# A minibinder on the helical surface of Spc24

The binder covers a largely nonpolar surface of the kinetochore protein Spc24 from Rhizopus, formed by two helical stretches and the loops beside them. The binder has 63 residues and meets this surface with its first two helices and the loop that follows them. Nothing here is measured in a binding experiment: all structures and effects come from computational prediction.

Target sequence: MSEEEDKRFADLPQVEQLLEDFKALKILKEIEETQRNIDHEMQEYEQRHVEQLQSSQSELERLKAKEANVIEEYKIMLERDKQTKLGNESMEENIQQLDVQIAELQREKESLMKQVQALREEEFSPTNIPSTELTLALFEGLGVKPVMEDGQVKKLILETQDKSNSCIFDVTERSASYNTSFIWKFLAKGLDE

Starting binder: SYEKNIRLFRRRMSKVLAFFRKKGVDDDKMKEAALKVIPVLFPDMSDEEAIELADEVIRDVRS

Every residue numbered above 100 belongs to the target, and the rest belong to the binder. At the start, binder helix 1 runs from target Trp184 past Leu142 and Leu138 to Phe124. Helix 2 returns along target Ser131, Leu134 and Phe139, and the following loop reaches Thr180 and Trp184. Each step modifies the current lead, the best design so far, and is judged against it.

## The nonpolar face and its borders

Step 1 changes Phe9 to Leu and Phe20 to Lys, both in helix 1, and is expected to leave affinity about the same. Leu9 still meets target Trp184 but falls short of Leu142. Where the Phe20 ring lies against Phe124, Leu134, Ala137 and Leu138, lysine retains only Leu134. Contacts also shift elsewhere, with binder Val16 gaining Ala137 and Val37 gaining Thr135, which may offset the losses. The starting design remains the current lead.

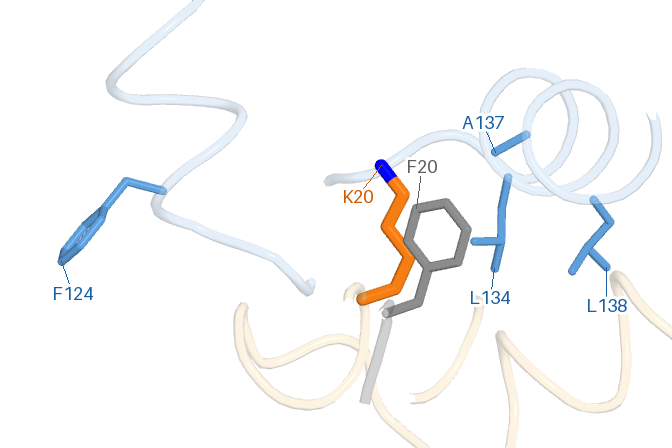
Phe20 to Lys beside target Phe124, Leu134, Ala137 and Leu138, with the old side chain in gray, the new one in orange and target residues in blue. The close-ups each come from a single predicted structure, whose polar contacts are dashed; the discussion ignores those that don't recur across predictions.

In step 2, Leu41 to Ala and Phe42 to Arg together are expected to reduce affinity. Leu41, at the end of helix 2, rests against target Phe139 and Trp184 and forms a backbone hydrogen bond with the latter. Phe42, in the loop, also leans on that tryptophan. Alanine only grazes it, and arginine finds no lasting partner. Lost nonpolar cover around the indole ring is a likely cause, although the two replacements cannot be separated. Neither is kept.

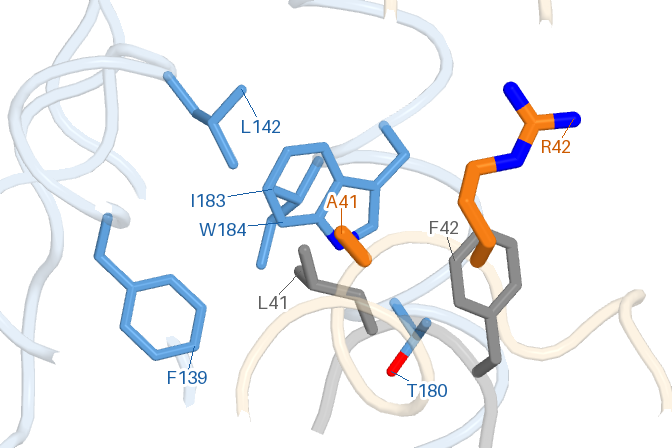
Leu41 to Ala and Phe42 to Arg, with target Phe139, Leu142, Thr180, Ile183 and Trp184.

Step 3 pairs Lys4 to Arg with Asn5 to Tyr near the start of helix 1, with little change in expected affinity. Lys4 has no stable contact, whereas Arg4 forms a salt bridge with target Glu193 and a hydrogen bond to the Ala188 backbone. Tyr5 keeps the asparagine's contact with Trp184 and adds Ala188, while binder Phe20 loses Leu138. The added contacts do not explain the flat result, and the pair is not adopted.

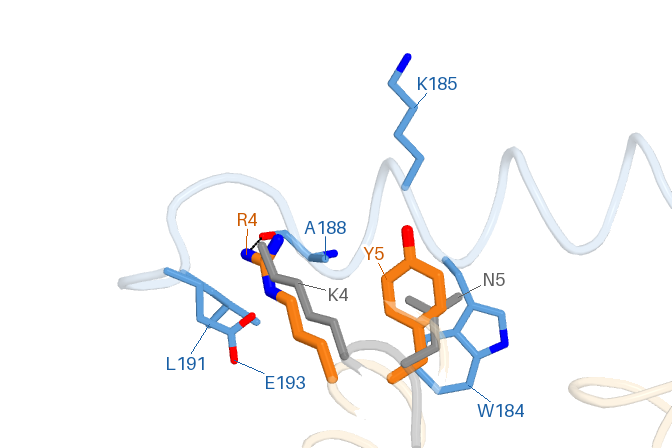
Asn5 to Tyr and Lys4 to Arg near target Trp184, Ala188, Leu191 and Glu193.

Arg7 to Gln and Leu17 to Phe, the helix 1 replacements of step 4, are expected to be roughly neutral. Neither side chain at position 7 engages the target steadily. At position 17, phenylalanine meets target Leu138 just as leucine does, so the larger hydrophobic group seems to fit without finding more surface. The current lead stands.

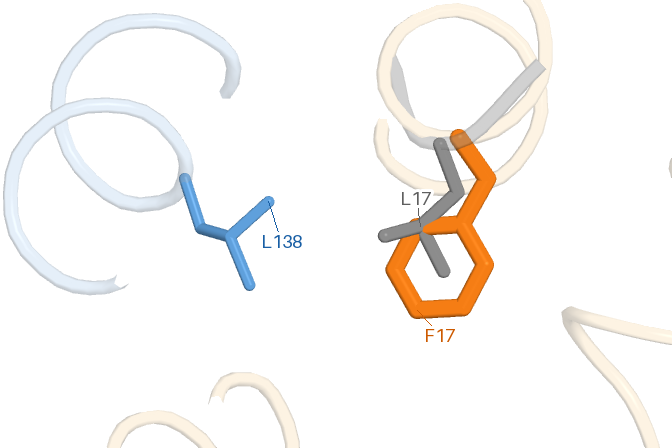
Leu17 to Phe next to target Leu138.

Step 5 shortens Glu32 to Asp in helix 2, and predicted affinity hardly moves. Glutamate only brushes target Ser131, and aspartate, with the same charge and less reach, makes no persistent contact. There is apparently little to lose here, and Glu32 stays.

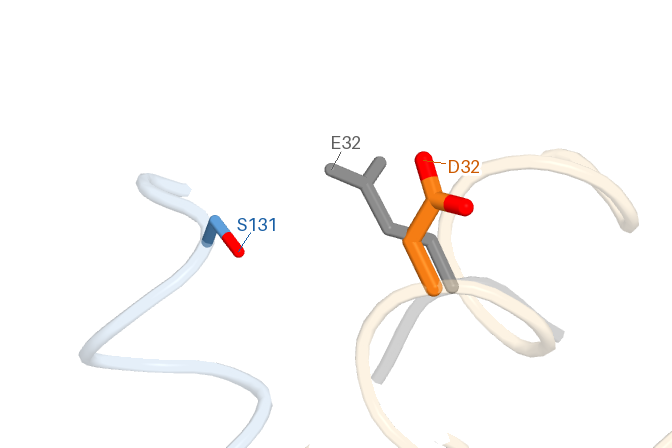
Glu32 to Asp near target Ser131.

## Helix 1 along target Leu138, Leu142 and Gln161

Step 6, Met13 to Val, is expected to enhance affinity. Both side chains sit in the middle of helix 1 against target Leu138 and Leu142. The differences lie around them: binder Phe20 gains Ile129, Phe20 and Ala33 lose Leu138, and Val16 loses Gly141. Valine is shorter and less flexible than methionine and may let the helix settle differently on the two leucines, but the contacts alone do not establish a cause. This design becomes the current lead.

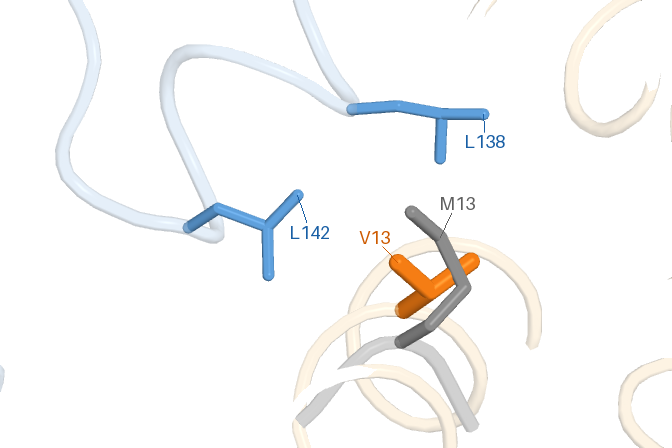
Met13 to Val with target Leu138 and Leu142.

Leu8 to Tyr follows in step 7 and is expected to enhance affinity over the Val13 design. Leucine touches target Trp184 and Leu187. Tyrosine keeps Trp184, exchanges Leu187 for Leu142, Gln161 and Leu191, and forms a hydrogen bond with the Leu142 backbone. The site plausibly suits a ring that covers nonpolar side chains while carrying a hydroxyl to a polar partner. Nearby, binder Arg11 takes over from Arg12 in hydrogen bonding to Gln161, while Phe9 loses Trp184 and Leu41 loses Phe139. Tyr8 is carried forward.

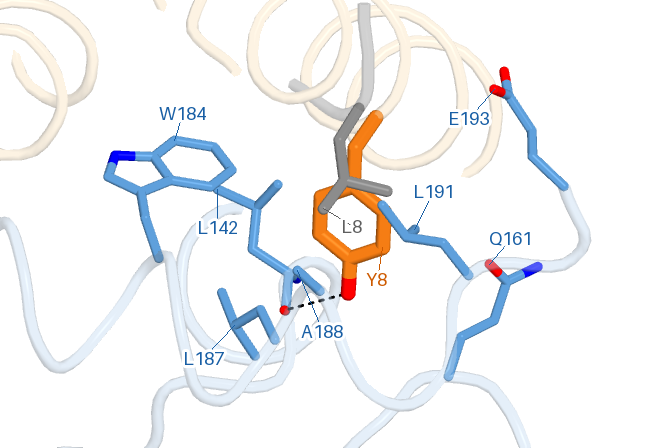
Leu8 to Tyr among target Leu142, Gln161, Trp184, Leu187 and Leu191.

Step 8 combines Lys4 to Arg with Arg12 to Gln, a pair expected to enhance affinity. Lys4 only skims target Glu193, whereas Arg4 lies against Leu191. Arg12 contacts Gly141, Leu142 and Gln161 and hydrogen bonds to the Gly141 backbone, but glutamine retains only Leu142. A smaller, neutral residue might sit more comfortably beside Tyr8 and Arg11, though the contacts offer no clear explanation. Neither replacement is tested alone, and Arg4 also appears in the neutral pair of step 3, so the credit goes to the combination. Both join the current lead.

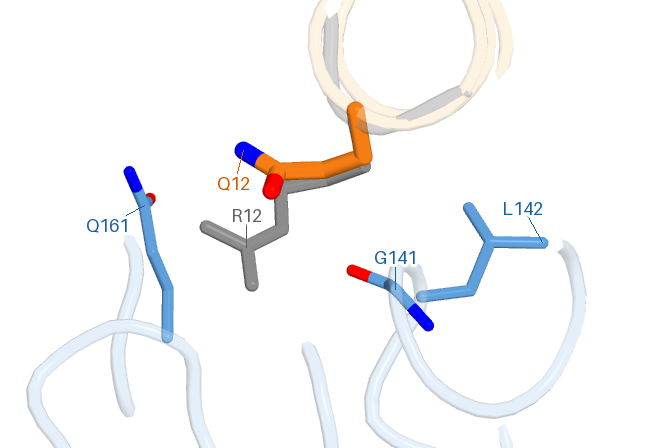
Arg12 to Gln beside target Gly141, Leu142 and Gln161.

## The rim near target Ser131 and the loop over Trp184

With Lys36 to Arg in step 9, expected affinity holds steady. Either side chain reaches from helix 2 to form a hydrogen bond with target Ser131. Both are long, positively charged donors and appear to do the same job, so Lys36 is retained.

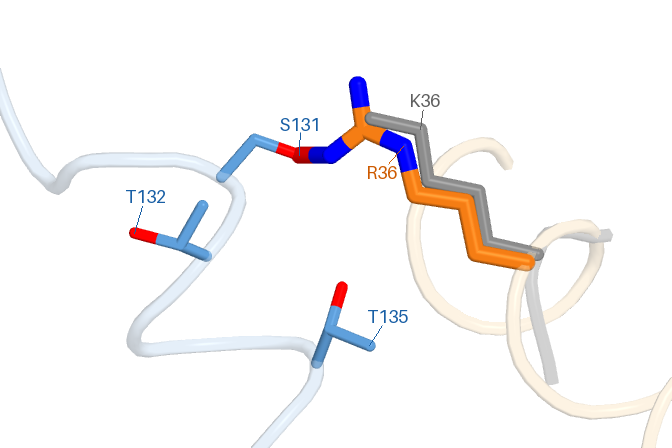
Lys36 to Arg near target Ser131, Thr132 and Thr135.

Step 10 changes Phe42 to Leu and is expected to make no appreciable difference to affinity. Leucine preserves the loop's contact with target Trp184. This suggests that a sufficiently long nonpolar side chain serves here and that an aromatic ring is optional. The current lead keeps Phe42.

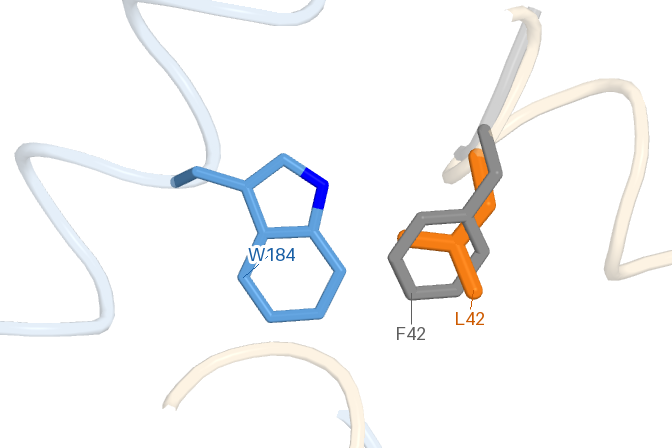
Phe42 to Leu beside target Trp184.

Phe19 to Tyr, in step 11, leaves predicted affinity essentially unchanged. Both rings make only glancing contact with target Phe124 from helix 1. The added hydroxyl finds no hydrogen bond partner on the target, and the replacement is set aside.

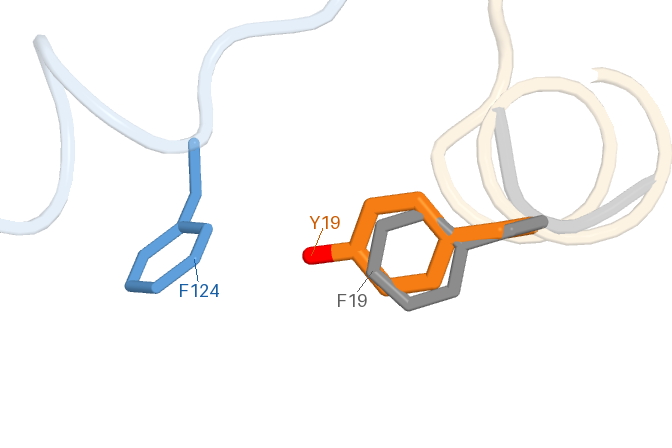
Phe19 to Tyr near target Phe124.

Step 12 changes Lys36 to Gln, which is expected to bind about as well as the current lead. The hydrogen bond moves from target Ser131 to Thr135, one helical turn along. Taken with step 9, this implies that the position accepts various long polar residues and does not need a positive charge. Lys36 again stays.

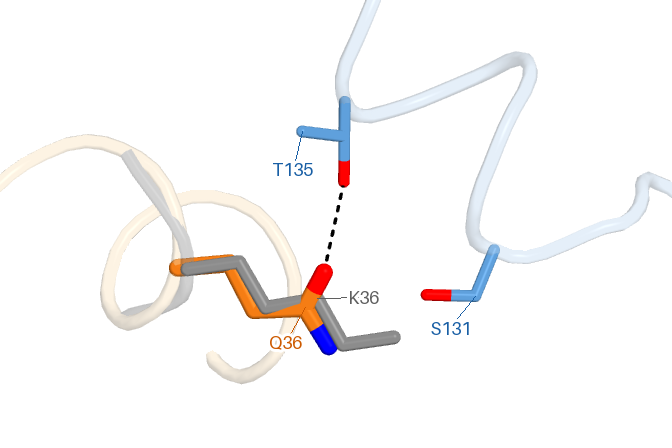
Lys36 to Gln with target Ser131 and Thr135.

In step 13, Pro43 to Thr has no clear effect on expected affinity. Threonine rests against target Thr180 as proline does, so the loop seems able to make this contact without proline's backbone constraint. The replacement is not carried forward.

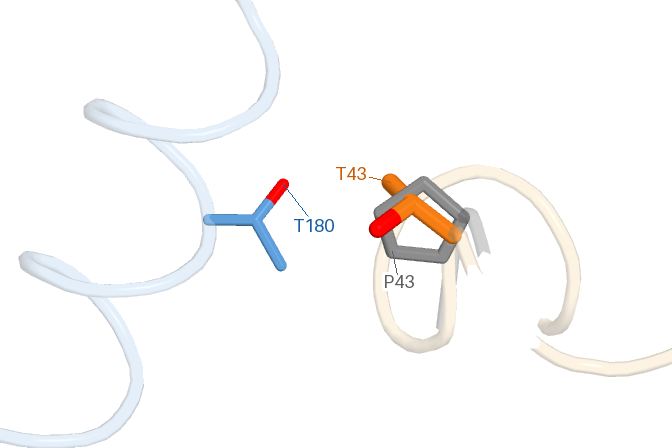
Pro43 to Thr next to target Thr180.

Step 14, Lys29 to Thr in helix 2, is expected to preserve affinity. Lysine donates a hydrogen bond to the backbone of target Ile129, while the shorter threonine scarcely reaches Leu134. That bond seems to contribute little, perhaps because water competes for it at the rim. The current lead is unchanged.

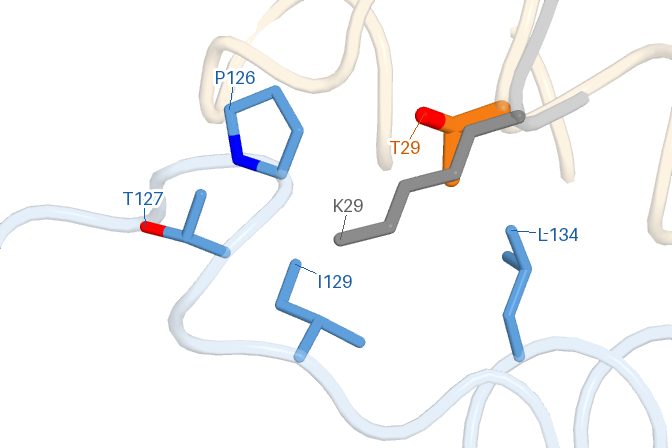
Lys29 to Thr near target Pro126, Thr127, Ile129 and Leu134.

Glu32 to Arg reverses a charge in step 15, and expected affinity stays level. In place of glutamate's faint contact with target Ser131, arginine extends to Leu119 and forms a salt bridge with Glu122. The cost of ordering and desolvating a long charged side chain may cancel the attraction. With aspartate also neutral, position 32 appears tolerant of either charge, and glutamate is kept.

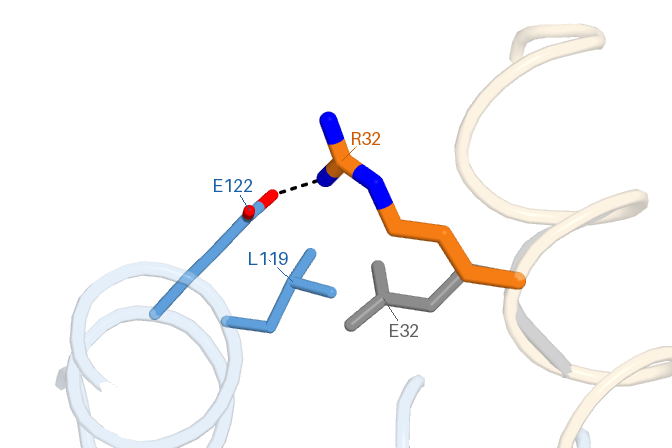
Glu32 to Arg with target Leu119 and Glu122, the old binder superimposed on the new pose.

## Around target Leu138, Trp184 and the flanking loops

Step 16 introduces Asn5 to Asp and Leu17 to Arg in helix 1 and is expected to reduce affinity. Asp5 still touches target Trp184, but Arg17 gives up leucine's contact with Leu138 and gains no steady substitute. Binder Val13 loses Leu142 and Lys29 loses its bond to Ile129. New contacts from Gln12 to Gln161, Val25 to Leu134 and Met30 to Leu138 evidently do not compensate. Since position 17 accepts phenylalanine in step 4, a charge on this nonpolar patch is a plausible cause, though the charge on Asp5 may also matter. Both replacements are dropped.

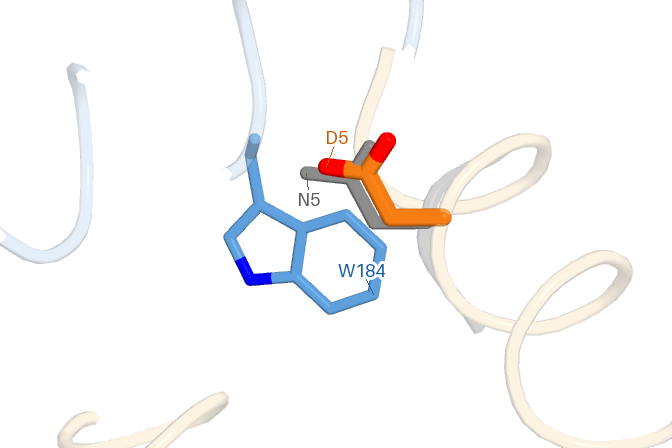
Asn5 to Asp beside target Trp184.

Lys29 to Gly and Phe42 to Val, made together in step 17, are expected to reduce affinity. Glycine loses the hydrogen bond to target Ile129 and only grazes Leu134. Val42 no longer holds against Trp184, and neighboring Leu41 loses its packing there too. Threonine gives up the same hydrogen bond without penalty in step 14, which points toward the uncovered tryptophan. However, glycine could also destabilize helix 2, so the cause is not isolated. Neither is kept.

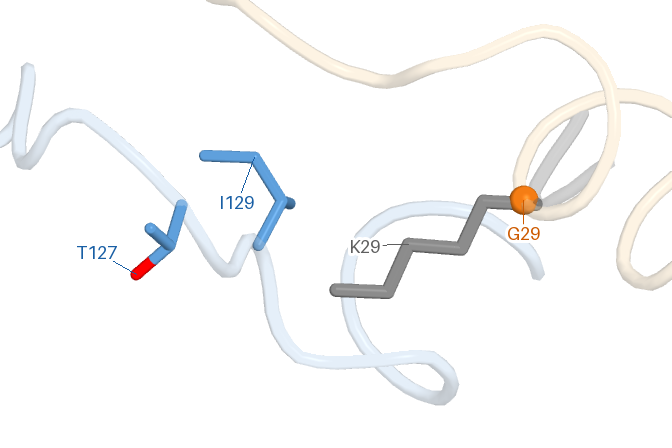
Lys29 to Gly near target Thr127 and Ile129.

Step 18 changes Arg7 to Lys in helix 1, with no meaningful shift in expected affinity. Arginine has only a marginal contact with target Glu193, and lysine has none that persists. As in step 4, the position seems peripheral, and Arg7 remains.

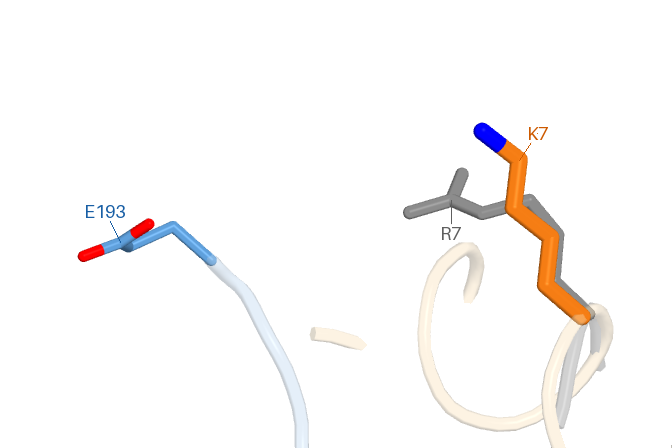
Arg7 to Lys near target Glu193.

## The whole interface

The best design is the one from step 8, carrying Lys4 to Arg, Leu8 to Tyr, Arg12 to Gln and Met13 to Val. Together these are expected to enhance affinity greatly over the starting binder, and the interface is predicted with confidence.

Final binder: SYERNIRYFRRQVSKVLAFFRKKGVDDDKMKEAALKVIPVLFPDMSDEEAIELADEVIRDVRS

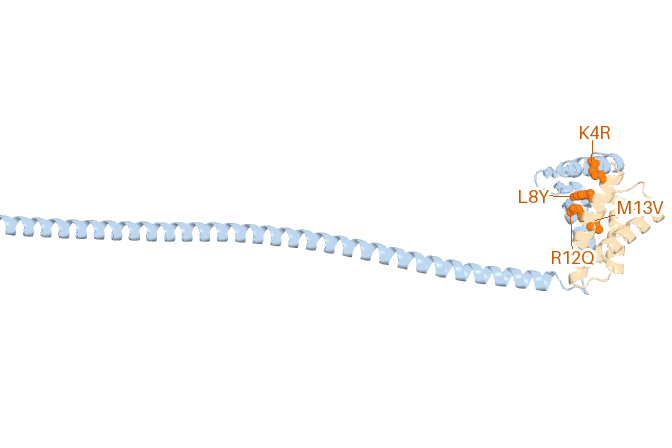
The final complex, with the target in pale blue, the binder in pale orange and the side chains that differ from the start as orange spheres.

The predictions favor a continuous nonpolar face over target Leu134, Leu138, Phe139, Leu142 and Trp184. On helix 1, they prefer compact valine to methionine at position 13, and tyrosine to leucine at position 8, where it spans Leu142 and Trp184 and bonds to the target backbone. Arg4 and Gln12 are favored as a pair in that setting. Position 17 suits a hydrophobic residue such as leucine or phenylalanine. On the other side, binder Val37 and Val40 cover Phe139, while Leu41 and either phenylalanine or leucine at position 42 cover Trp184.

Rim positions 7, 29, 32 and 36 accept several polar side chains, and added salt bridges at the edge bring no predicted gain. The combinations to avoid, according to the predictions, are those that take nonpolar packing away from target Trp184 or Leu138 by putting short or charged residues in place of binder Leu17, Leu41 or Phe42.